# Designing an antibody against a DUF2285 domain-containing protein

The target is a DUF2285 domain-containing protein from Mesorhizobium sp.: MEDEDWIDNEAPELAGVTPYDVAHFPTYVVLLMAQDKGIDWRKVARATLNIDPERQPERARRVWASHLARARWLATSGCDRLRSDLLQ

The starting antibody Fv, with VH and VL each numbered sequentially: VH: QVQLVQSGAEVRKPGASVTVSCKTSGYTVTKLNIVWVRQAPGQGLEWMGVITLKNGFTYFAQKFKGRVTLTRDTSTSTVFMELSSLRSDDTAIYYCARQYFFKYRGRTVSYLDFWGQGTLVTVSS VL: DIVMTQSPLSLPVTPGEAASISCRSSQSVQDSKGTSLLDWYLQKPGQSPQLLIYLASKRYTGVPHRFSGSGSGTEFTLKISRVEAEDVGVYYCMQSVQFPTFGQGTKVEIK

Predicted structure:
């Protein structure tokens, strides 16, 4: 129940760090590291986002893409903590 | 019932550090953060920072960045706020508050529904 | 940072009168669905703050119906239809579309 409802279908698009972002920093870190290692987005959606890409392919892709984009924004301009974790 | 209980009042000299604890009890959901807010004498509320209970990730108001540290001990459901390099204008009541998350119209939103009793920190020469 | 500006800063009232408190933000506090992430808190004398209104207009559990919130985007109002003695204290608006910031507070007191 809580794990299924925890992730929104789209990440925030706001210019500042949100409470949702803070709560999802670990997810953002994993998304960025997985992308850097070339891990298949379907595996990431299943393992990290808890979305079955075969049952919900459109949702899985939308959630993965939007949160990855948000994580990139945070890592480059939005959050020193996230940027620090990724550069190590 | 959810309850946040803070440690007792502290007195410090300028340049020292102080740590305030905030213990949570009662029913606690996994979708929450602990927020720290302070209130100088006769002044308004000032947000300082936030820590996630699940992972220990933190985010701070720019004013406090570099001087505030938030940590947690999951075994005791306790969060700790340390403020270093204290100045006399850090004299304030420090509150912890629960930031609770819920879904509204497909988006996760939050509010601060439970607050600790406050901890007076006095910084004087 | 989003600056929250309240007016008036002091509001003496006679019991039974209506009271109105304004809160203005330096930028929109709406999310992408048009929901305003604006809360109101009351700090009674000697107490911790308590949540009154969330999402601009929704009353938190147990909050009397004489409290109502309205507004969207950058301008918000808290109204108390008939002020009671227990309503004295300092009222704060707070946005949570980003890391939280509070207004300066509005002190409501019986005159």
């Amino acid at each position: 129940m809580e794990d299924e409802d925890w992730i929104d279908n789209e990440a925030p698009e706001l210019a500042g760090v949100t409470p949702y972002d803070v709560a999802h920093f670990p997810t953002y870190v994993v998304l960025l590291m997985a992308q850097d290692k070339g891990i298949d987005w379907r595996k990431v959606a299943r393992a990290t986002l808890n979305i079955d890409p075969e049952r919900q392919p459109e949702r899985a892709r939308r959630v993965w893409a939007s949160h990855l984009a948000r994580a990139r924004w945070l890592a480059t301009s939005g959050c020193d903590r996230l940027r620090s974790d990724l550069l190590q | 019932q959810v309850q946040l209980v803070q440690s007792g009042a502290e007195v410090r000299k300028p340049g020292a550090s102080v740590t305030v604890s905030c213990k949570t009890s009662g029913y606690t959901v996994t979708k929450l953060n602990i927020v720290w807010v302070r209130q100088a004498p006769g002044q308004g509320l000032e947000w300082m920072g936030v820590i996630t209970l699940k992972n220990g990730f933190t985010y701070f108001a720019q004013k406090f960045k570099g001087r505030v540290t938030l940590t947690r001990d999951t075994s005791t459901s306790t969060v700790f706020m340390e403020l270093s390099s204290l100045r006399s204008d850090d004299t304030a009541i420090y509150y912890c508050a629960r930031q609770y998350f819920f879904k509204y119209r497909g988006r996760t939103v939050s509010y601060l529904d439970f607050w600790g009793q406050g901890t007076l920190v006095t910084v004087s020469s | 940072d989003i600056v929250m500006t309240q007016s008036p800063l002091s509001l003496p009232v006679t019991p039974g009168e209506a009271a109105s408190i304004s809160c203005r933000s330096s930028q929109s506090v709406q999310d992408s669905k048009g929901t305003s992430l604006l809360d109101w808190y009351l700090q009674k004398p000697g107490q911790s703050p308590q949540l009154l209104i969330y999402l601009a207009s929704k009353r938190y559990t147990g909050v009397p119906h004489r409290f109502s919130g309205s507004g969207s985007g950058t301008e918000f109002t808290l109204k108390i239809s008939r002020v009671e003695a227990e309503d004295v204290g300092v009222y704060y608006c707070m946005q949570s579309v980003q890391f939280p910031t509070f207004g300066q507070g509005t002190k409501v007191e019986i005159k």

All structures and binding outcomes described here are computed predictions, not measurements.

## VL CDR3 and the target's Leu14 to Val17 stretch

Suppose the first round changes VL Ser96 to Gly and VL Phe99 to Arg. Is this a better binder than the starting design? It is predicted to be about equal, so the starting design stays. VL position 96 only grazes the target's Pro19 either way. VL position 99 keeps its backbone-to-backbone hydrogen bond with the target's Val17, which may explain why such a different side chain is tolerated.

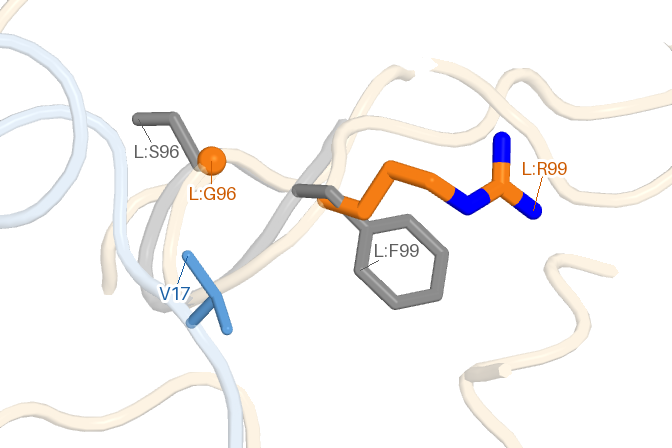
VL Phe99 to Arg and Ser96 to Gly near the target's Val17, with old side chains gray, new ones orange and target residues blue. The close-ups each come from a single predicted structure, whose polar contacts are dashed; the text counts only contacts that most of the models share.

After VL Gln98 to Met and VL Phe99 to Gln, how well does the antibody bind? Probably better, and both substitutions are carried forward. VL Gln99 preserves the backbone bond, while VL Met98 adds the target's Leu14 to the existing contact with Gly16, as VL Val97 lets go of that leucine. Flexible, nonpolar methionine plausibly suits this patch, though neither substitution is tested alone.

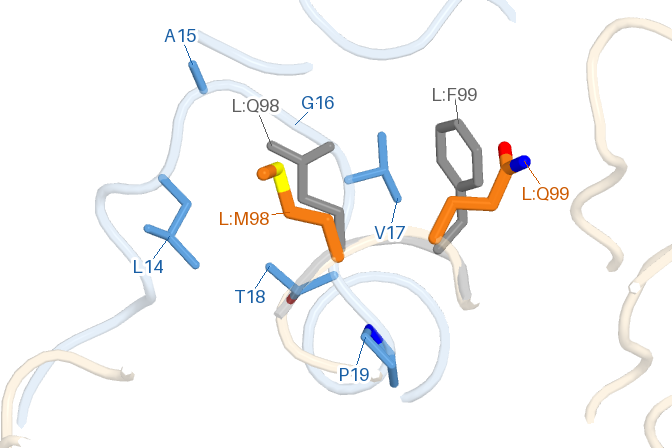
VL Gln98 to Met and Phe99 to Gln beside the target's Leu14 through Pro19.

## The VH loops around the target's Trp6 and Pro19 to Pro26

Do VH Thr52 to Gln, Lys54 to Ala and Phe101 to Tyr, with VL Met98 to Val, make a better, worse or equivalent binder? A far worse one, by prediction. VH Phe101 rests against the target's Trp6, Pro19 and Ala23, whereas tyrosine keeps only Ala23. VH Ala54 gives up a salt bridge to the target's Asp3, VL Val98 loses Leu14, and VH Gln52 shifts from Val22 to Ala23. Any of these could contribute.

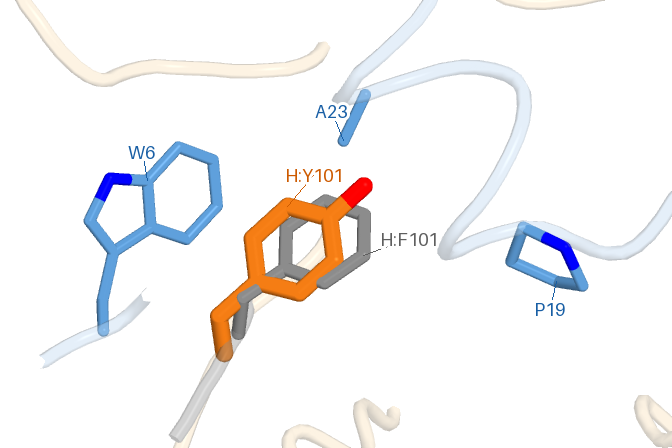
VH Phe101 to Tyr with the target's Trp6, Pro19 and Ala23.

Would VH Lys31 to Tyr and Lys103 to Leu compromise binding? Yes, the model expects it to weaken. VH position 31 touches the target's Trp6 with either side chain. VH Lys103, however, hydrogen-bonds to the backbone of the target's Asp5 and Ile7 and forms a salt bridge with Asp8. Leucine has no charged tip to do either, a likely source of the loss.

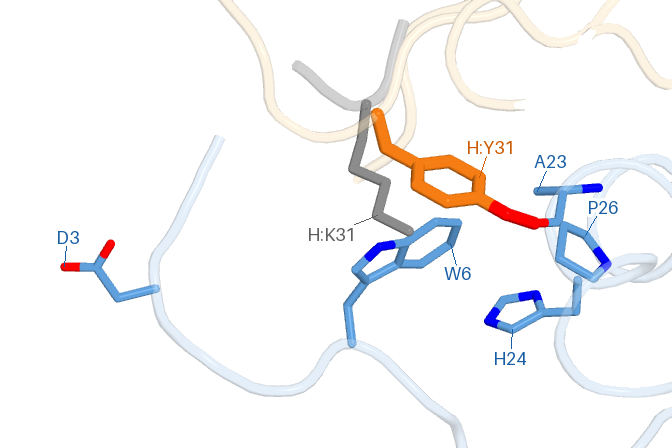
VH Lys31 to Tyr near the target's Asp3, Trp6 and Ala23.

Is it worth combining VH Gly56 to Asp, Thr108 to Val and Ser110 to Gln with VL Ser96 to Asp? Probably not, as binding is predicted to fall. Valine resembles threonine but lacks its hydroxyl, so VH position 108 keeps its packing and its backbone bond to the target's Asp8 while losing its side-chain bonds to Trp6 and Asp8. VH Lys103 also loses its salt bridge. VH Gln110 does reach the target's Pro19, but neither new aspartate finds a firm partner.

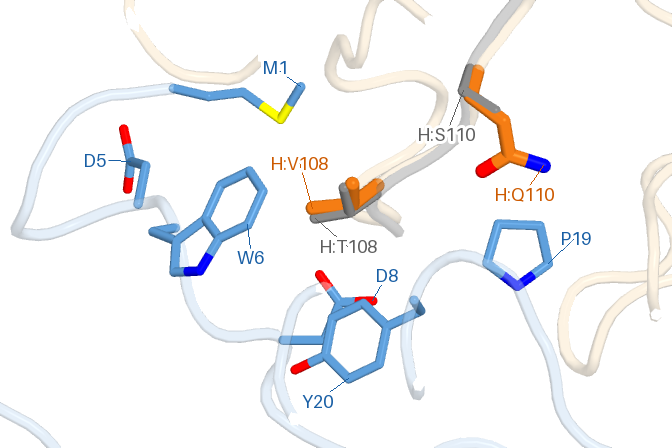
VH Thr108 to Val and Ser110 to Gln with the target's Trp6, Asp8, Pro19 and Tyr20.

Are VH Lys31 to Arg, Phe57 to Tyr, Tyr59 to Phe and Ser110 to His likely to reinforce the interaction? No, they are predicted to undermine it. VH positions 31 and 57 keep their partners, VH Phe59 adds the target's Cys79, and VH His110 meets Pro19. VH Arg107 loses its bond to the backbone of the target's Glu10, but otherwise the contacts do little to explain the decline.

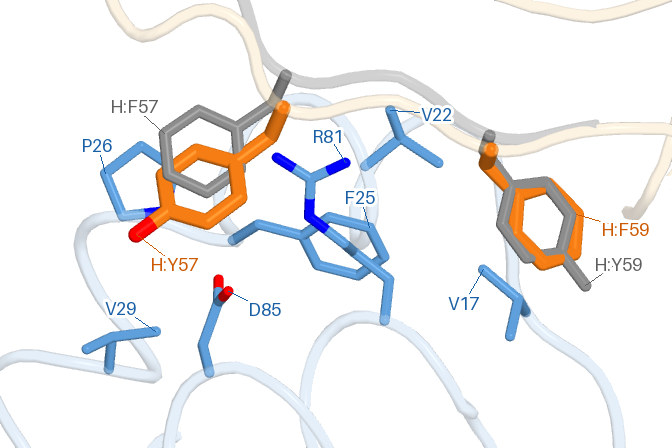
VH Tyr59 to Phe and Phe57 to Tyr near the target's Val17, Val22, Phe25 and Pro26.

Someone claims that VH Thr30 to Pro and Tyr59 to Thr improve on the best design so far. Do you agree? The prediction disagrees: the variant binds worse. Proline at VH position 30 cannot keep threonine's hydrogen bond to the target's Asp3. At VH position 59, tyrosine spans the target's Val17 and Val22, while the shorter threonine reaches only Val22.

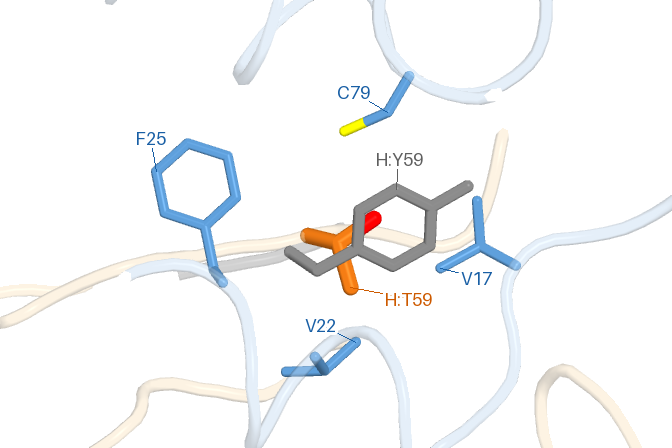
VH Tyr59 to Thr with the target's Val17, Val22, Phe25 and Cys79.

With VH Tyr59 to Phe and Phe101 to Ile, how well does the antibody bind? Probably far less well, and the model cannot place it on the target with confidence. VH Phe59 held its contacts in an earlier round, so suspicion falls on VH Ile101. A branched side chain may fit poorly where a flat ring lay against the target's Trp6, Pro19 and Ala23.

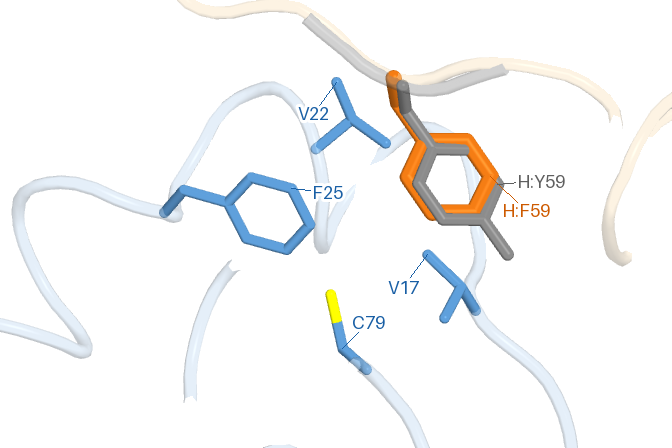
VH Tyr59 to Phe, laid onto the earlier design's pose, near the target's Val17, Val22, Phe25 and Cys79.

How would you rate VH Phe101 to Ala with Gly106 to Asp: better, worse or equivalent? Worse, according to the model. VH Ala101 merely brushes the target's Trp6 and leaves Pro19 and Ala23, again suggesting that the ring matters. VH Asp106 also brings a negative charge near the target's Asp8.

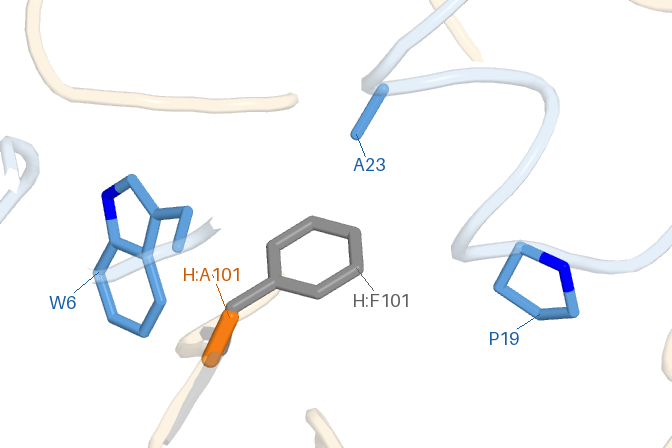
VH Phe101 to Ala with the target's Trp6, Pro19 and Ala23.

Do VH Asn33 to His and VL Leu37 to Val compromise binding? No, they are predicted to strengthen it, and both join the best design so far. VH Asn33 hardly reaches the target's Ala23, whereas the histidine ring settles against it. That closer fit is a plausible cause, although VL position 37, with no lasting target contact before or after, could act indirectly.

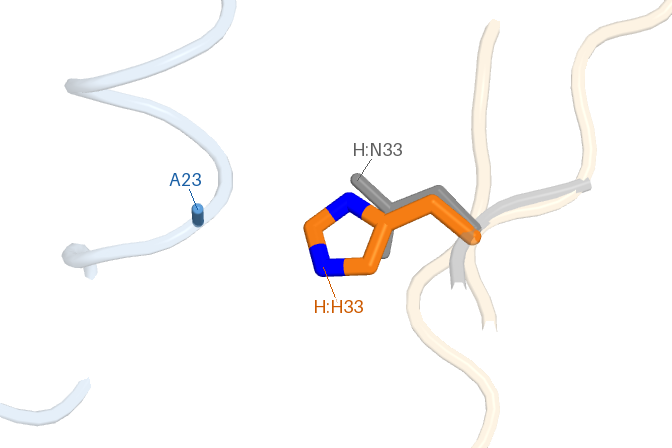
VH Asn33 to His beside the target's Ala23.

## The target's acidic loop and its neighbours

Are VH Gly56 to Ser, Tyr59 to Asn, Lys103 to Arg and Arg107 to Tyr worth making? Probably not, since a large drop in binding is predicted. VH Tyr59 now covers the target's Val17, Val22, Phe25 and Cys79, a nonpolar patch that asparagine only skims. VH Tyr107 abandons arginine's salt bridge to the target's Asp8 and its bond to the Glu10 backbone. VH Arg103 picks up Asp8, apparently without making up the difference, and VH Ser56 stays clear of the target.

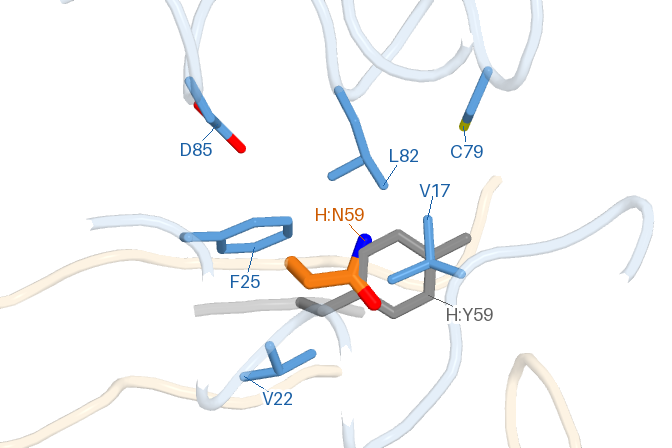
VH Tyr59 to Asn near the target's Val17, Val22, Phe25 and Cys79.

Will VH Thr52 to Leu and Thr108 to Ser reinforce the interaction? It is predicted to stay about the same, so neither is adopted in this round. VH Ser108 retains a hydroxyl and the bonds to the target's Asp8, but loses contact with Trp6. VH Leu52 leans on the target's Ala23, where threonine only grazed Val22. Elsewhere, VH Thr58 gains a backbone bond to the target's Arg81 and VH Lys65 loses a salt bridge to Asp80, so gains and losses may cancel.

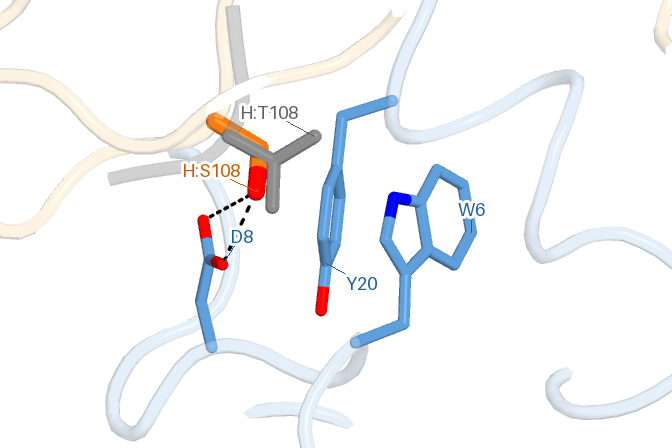
VH Thr108 to Ser with the target's Trp6, Asp8 and Tyr20.

Would you agree that VH Arg107 to Lys with VL Val97 to Ile beats the best design so far? The model rates them about equal, and the design stays unchanged. VH Lys107 reproduces arginine's bonds to the target's Asp8 and Glu10, suggesting that either long, positive side chain serves. VL Ile97 sits more firmly against the target's Leu14, with no evident benefit.

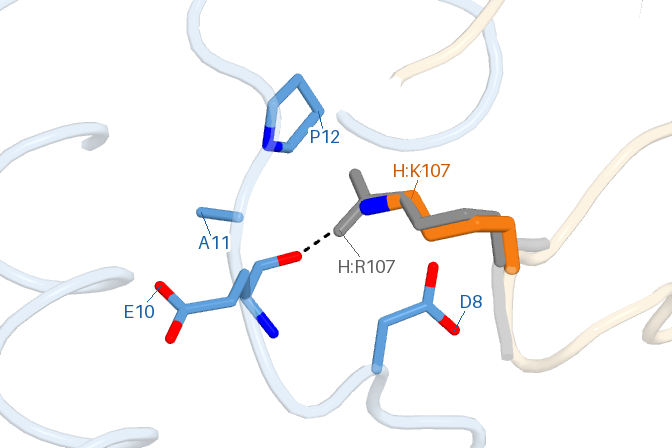
VH Arg107 to Lys near the target's Asp8, Glu10, Ala11 and Pro12.

After VH Lys103 to Asn, Arg107 to Phe and Ser110 to Arg, plus VL Gln99 to Gly, how does binding fare? It is expected to be far worse, with no reliable bound arrangement. Removing both positive charges beside the target's acidic loop is one likely reason. Bulky VH Arg110 near the target's Pro19, or a floppier VL Gly99 at the bond to Val17, could also be responsible.

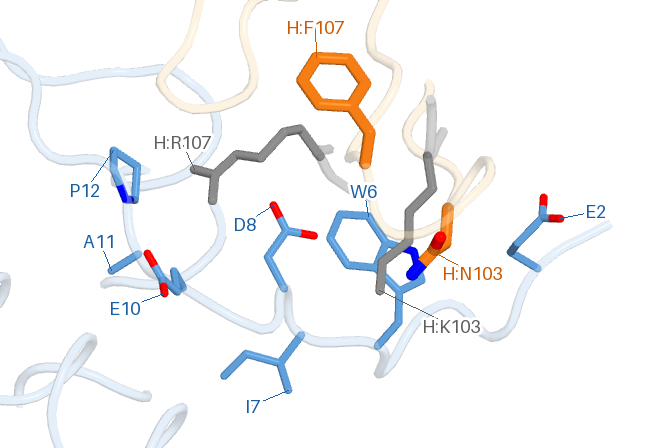
VH Lys103 to Asn and Arg107 to Phe near the target's Trp6, Asp8 and Glu10.

Do VH Thr52 to Leu and Thr108 to Ser, joined by VL Asp31 to Asn and Ser32 to Asn, give a better, worse or equivalent binder? A better one is predicted, and all four are kept. The VH pair alone made little difference, which points to the VL pair, at least in this combination. Neither VL position held the target before. Now VL Asn32 hydrogen-bonds to the backbone of the target's Glu13 and nestles against Glu13 and Leu14, while VL Asn31 brushes Leu14. Shedding aspartate's charge may ease the approach to this acidic loop. VH Ser108 now bonds to the target's Trp6 as well as Asp8.

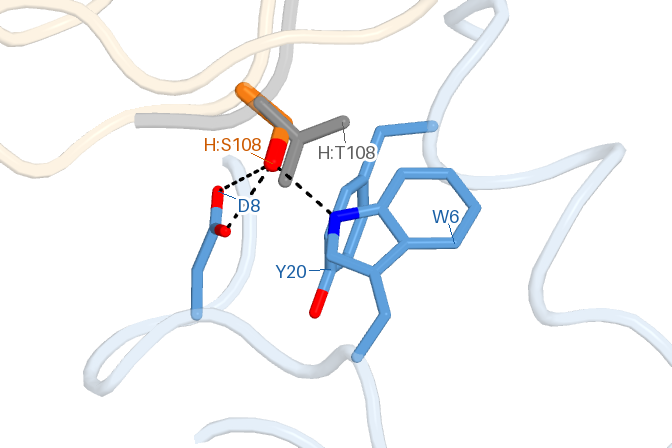
VH Thr108 to Ser alongside the target's Trp6, Asp8 and Tyr20.

## What this target wants from a binder

The best design overall carries VH His33, Leu52 and Ser108 and VL Asn31, Asn32, Val37, Met98 and Gln99. It has a confidently modelled interface and is predicted to bind far better than the starting design.

Its sequence is: VH: QVQLVQSGAEVRKPGASVTVSCKTSGYTVTKLHIVWVRQAPGQGLEWMGVILLKNGFTYFAQKFKGRVTLTRDTSTSTVFMELSSLRSDDTAIYYCARQYFFKYRGRSVSYLDFWGQGTLVTVSS VL: DIVMTQSPLSLPVTPGEAASISCRSSQSVQNNKGTSVLDWYLQKPGQSPQLLIYLASKRYTGVPHRFSGSGSGTEFTLKISRVEAEDVGVYYCMQSVMQPTFGQGTKVEIK

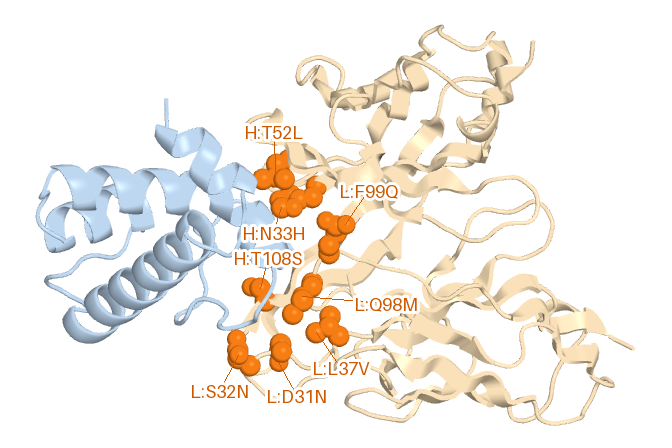
The whole final complex, with the target pale blue, the binder pale orange and side chains that differ from the start as orange spheres.

On the target's nonpolar surface, the predictions favor rings: VH Phe101 against Trp6 and Pro19, VH His33 against Trp6 and Ala23, VH Tyr59 over Val17 and Val22, and VH Phe57 against Phe25 and Pro26.

Along the target's acidic loop, they favor Arg or Lys at VH 107, a small hydroxyl-bearing residue at VH 108, and neutral asparagines at VL 31 and 32. VL Met98 suits the target's Gly16, while VL 99 binds Val17 through its backbone and accepts varied side chains.

The predictions argue against replacing VH Phe101 or Tyr59, removing the positive charge at VH 103 or 107, and losing the hydroxyl at VH 108. Each of those changes came with other substitutions, so the individual costs remain inferences.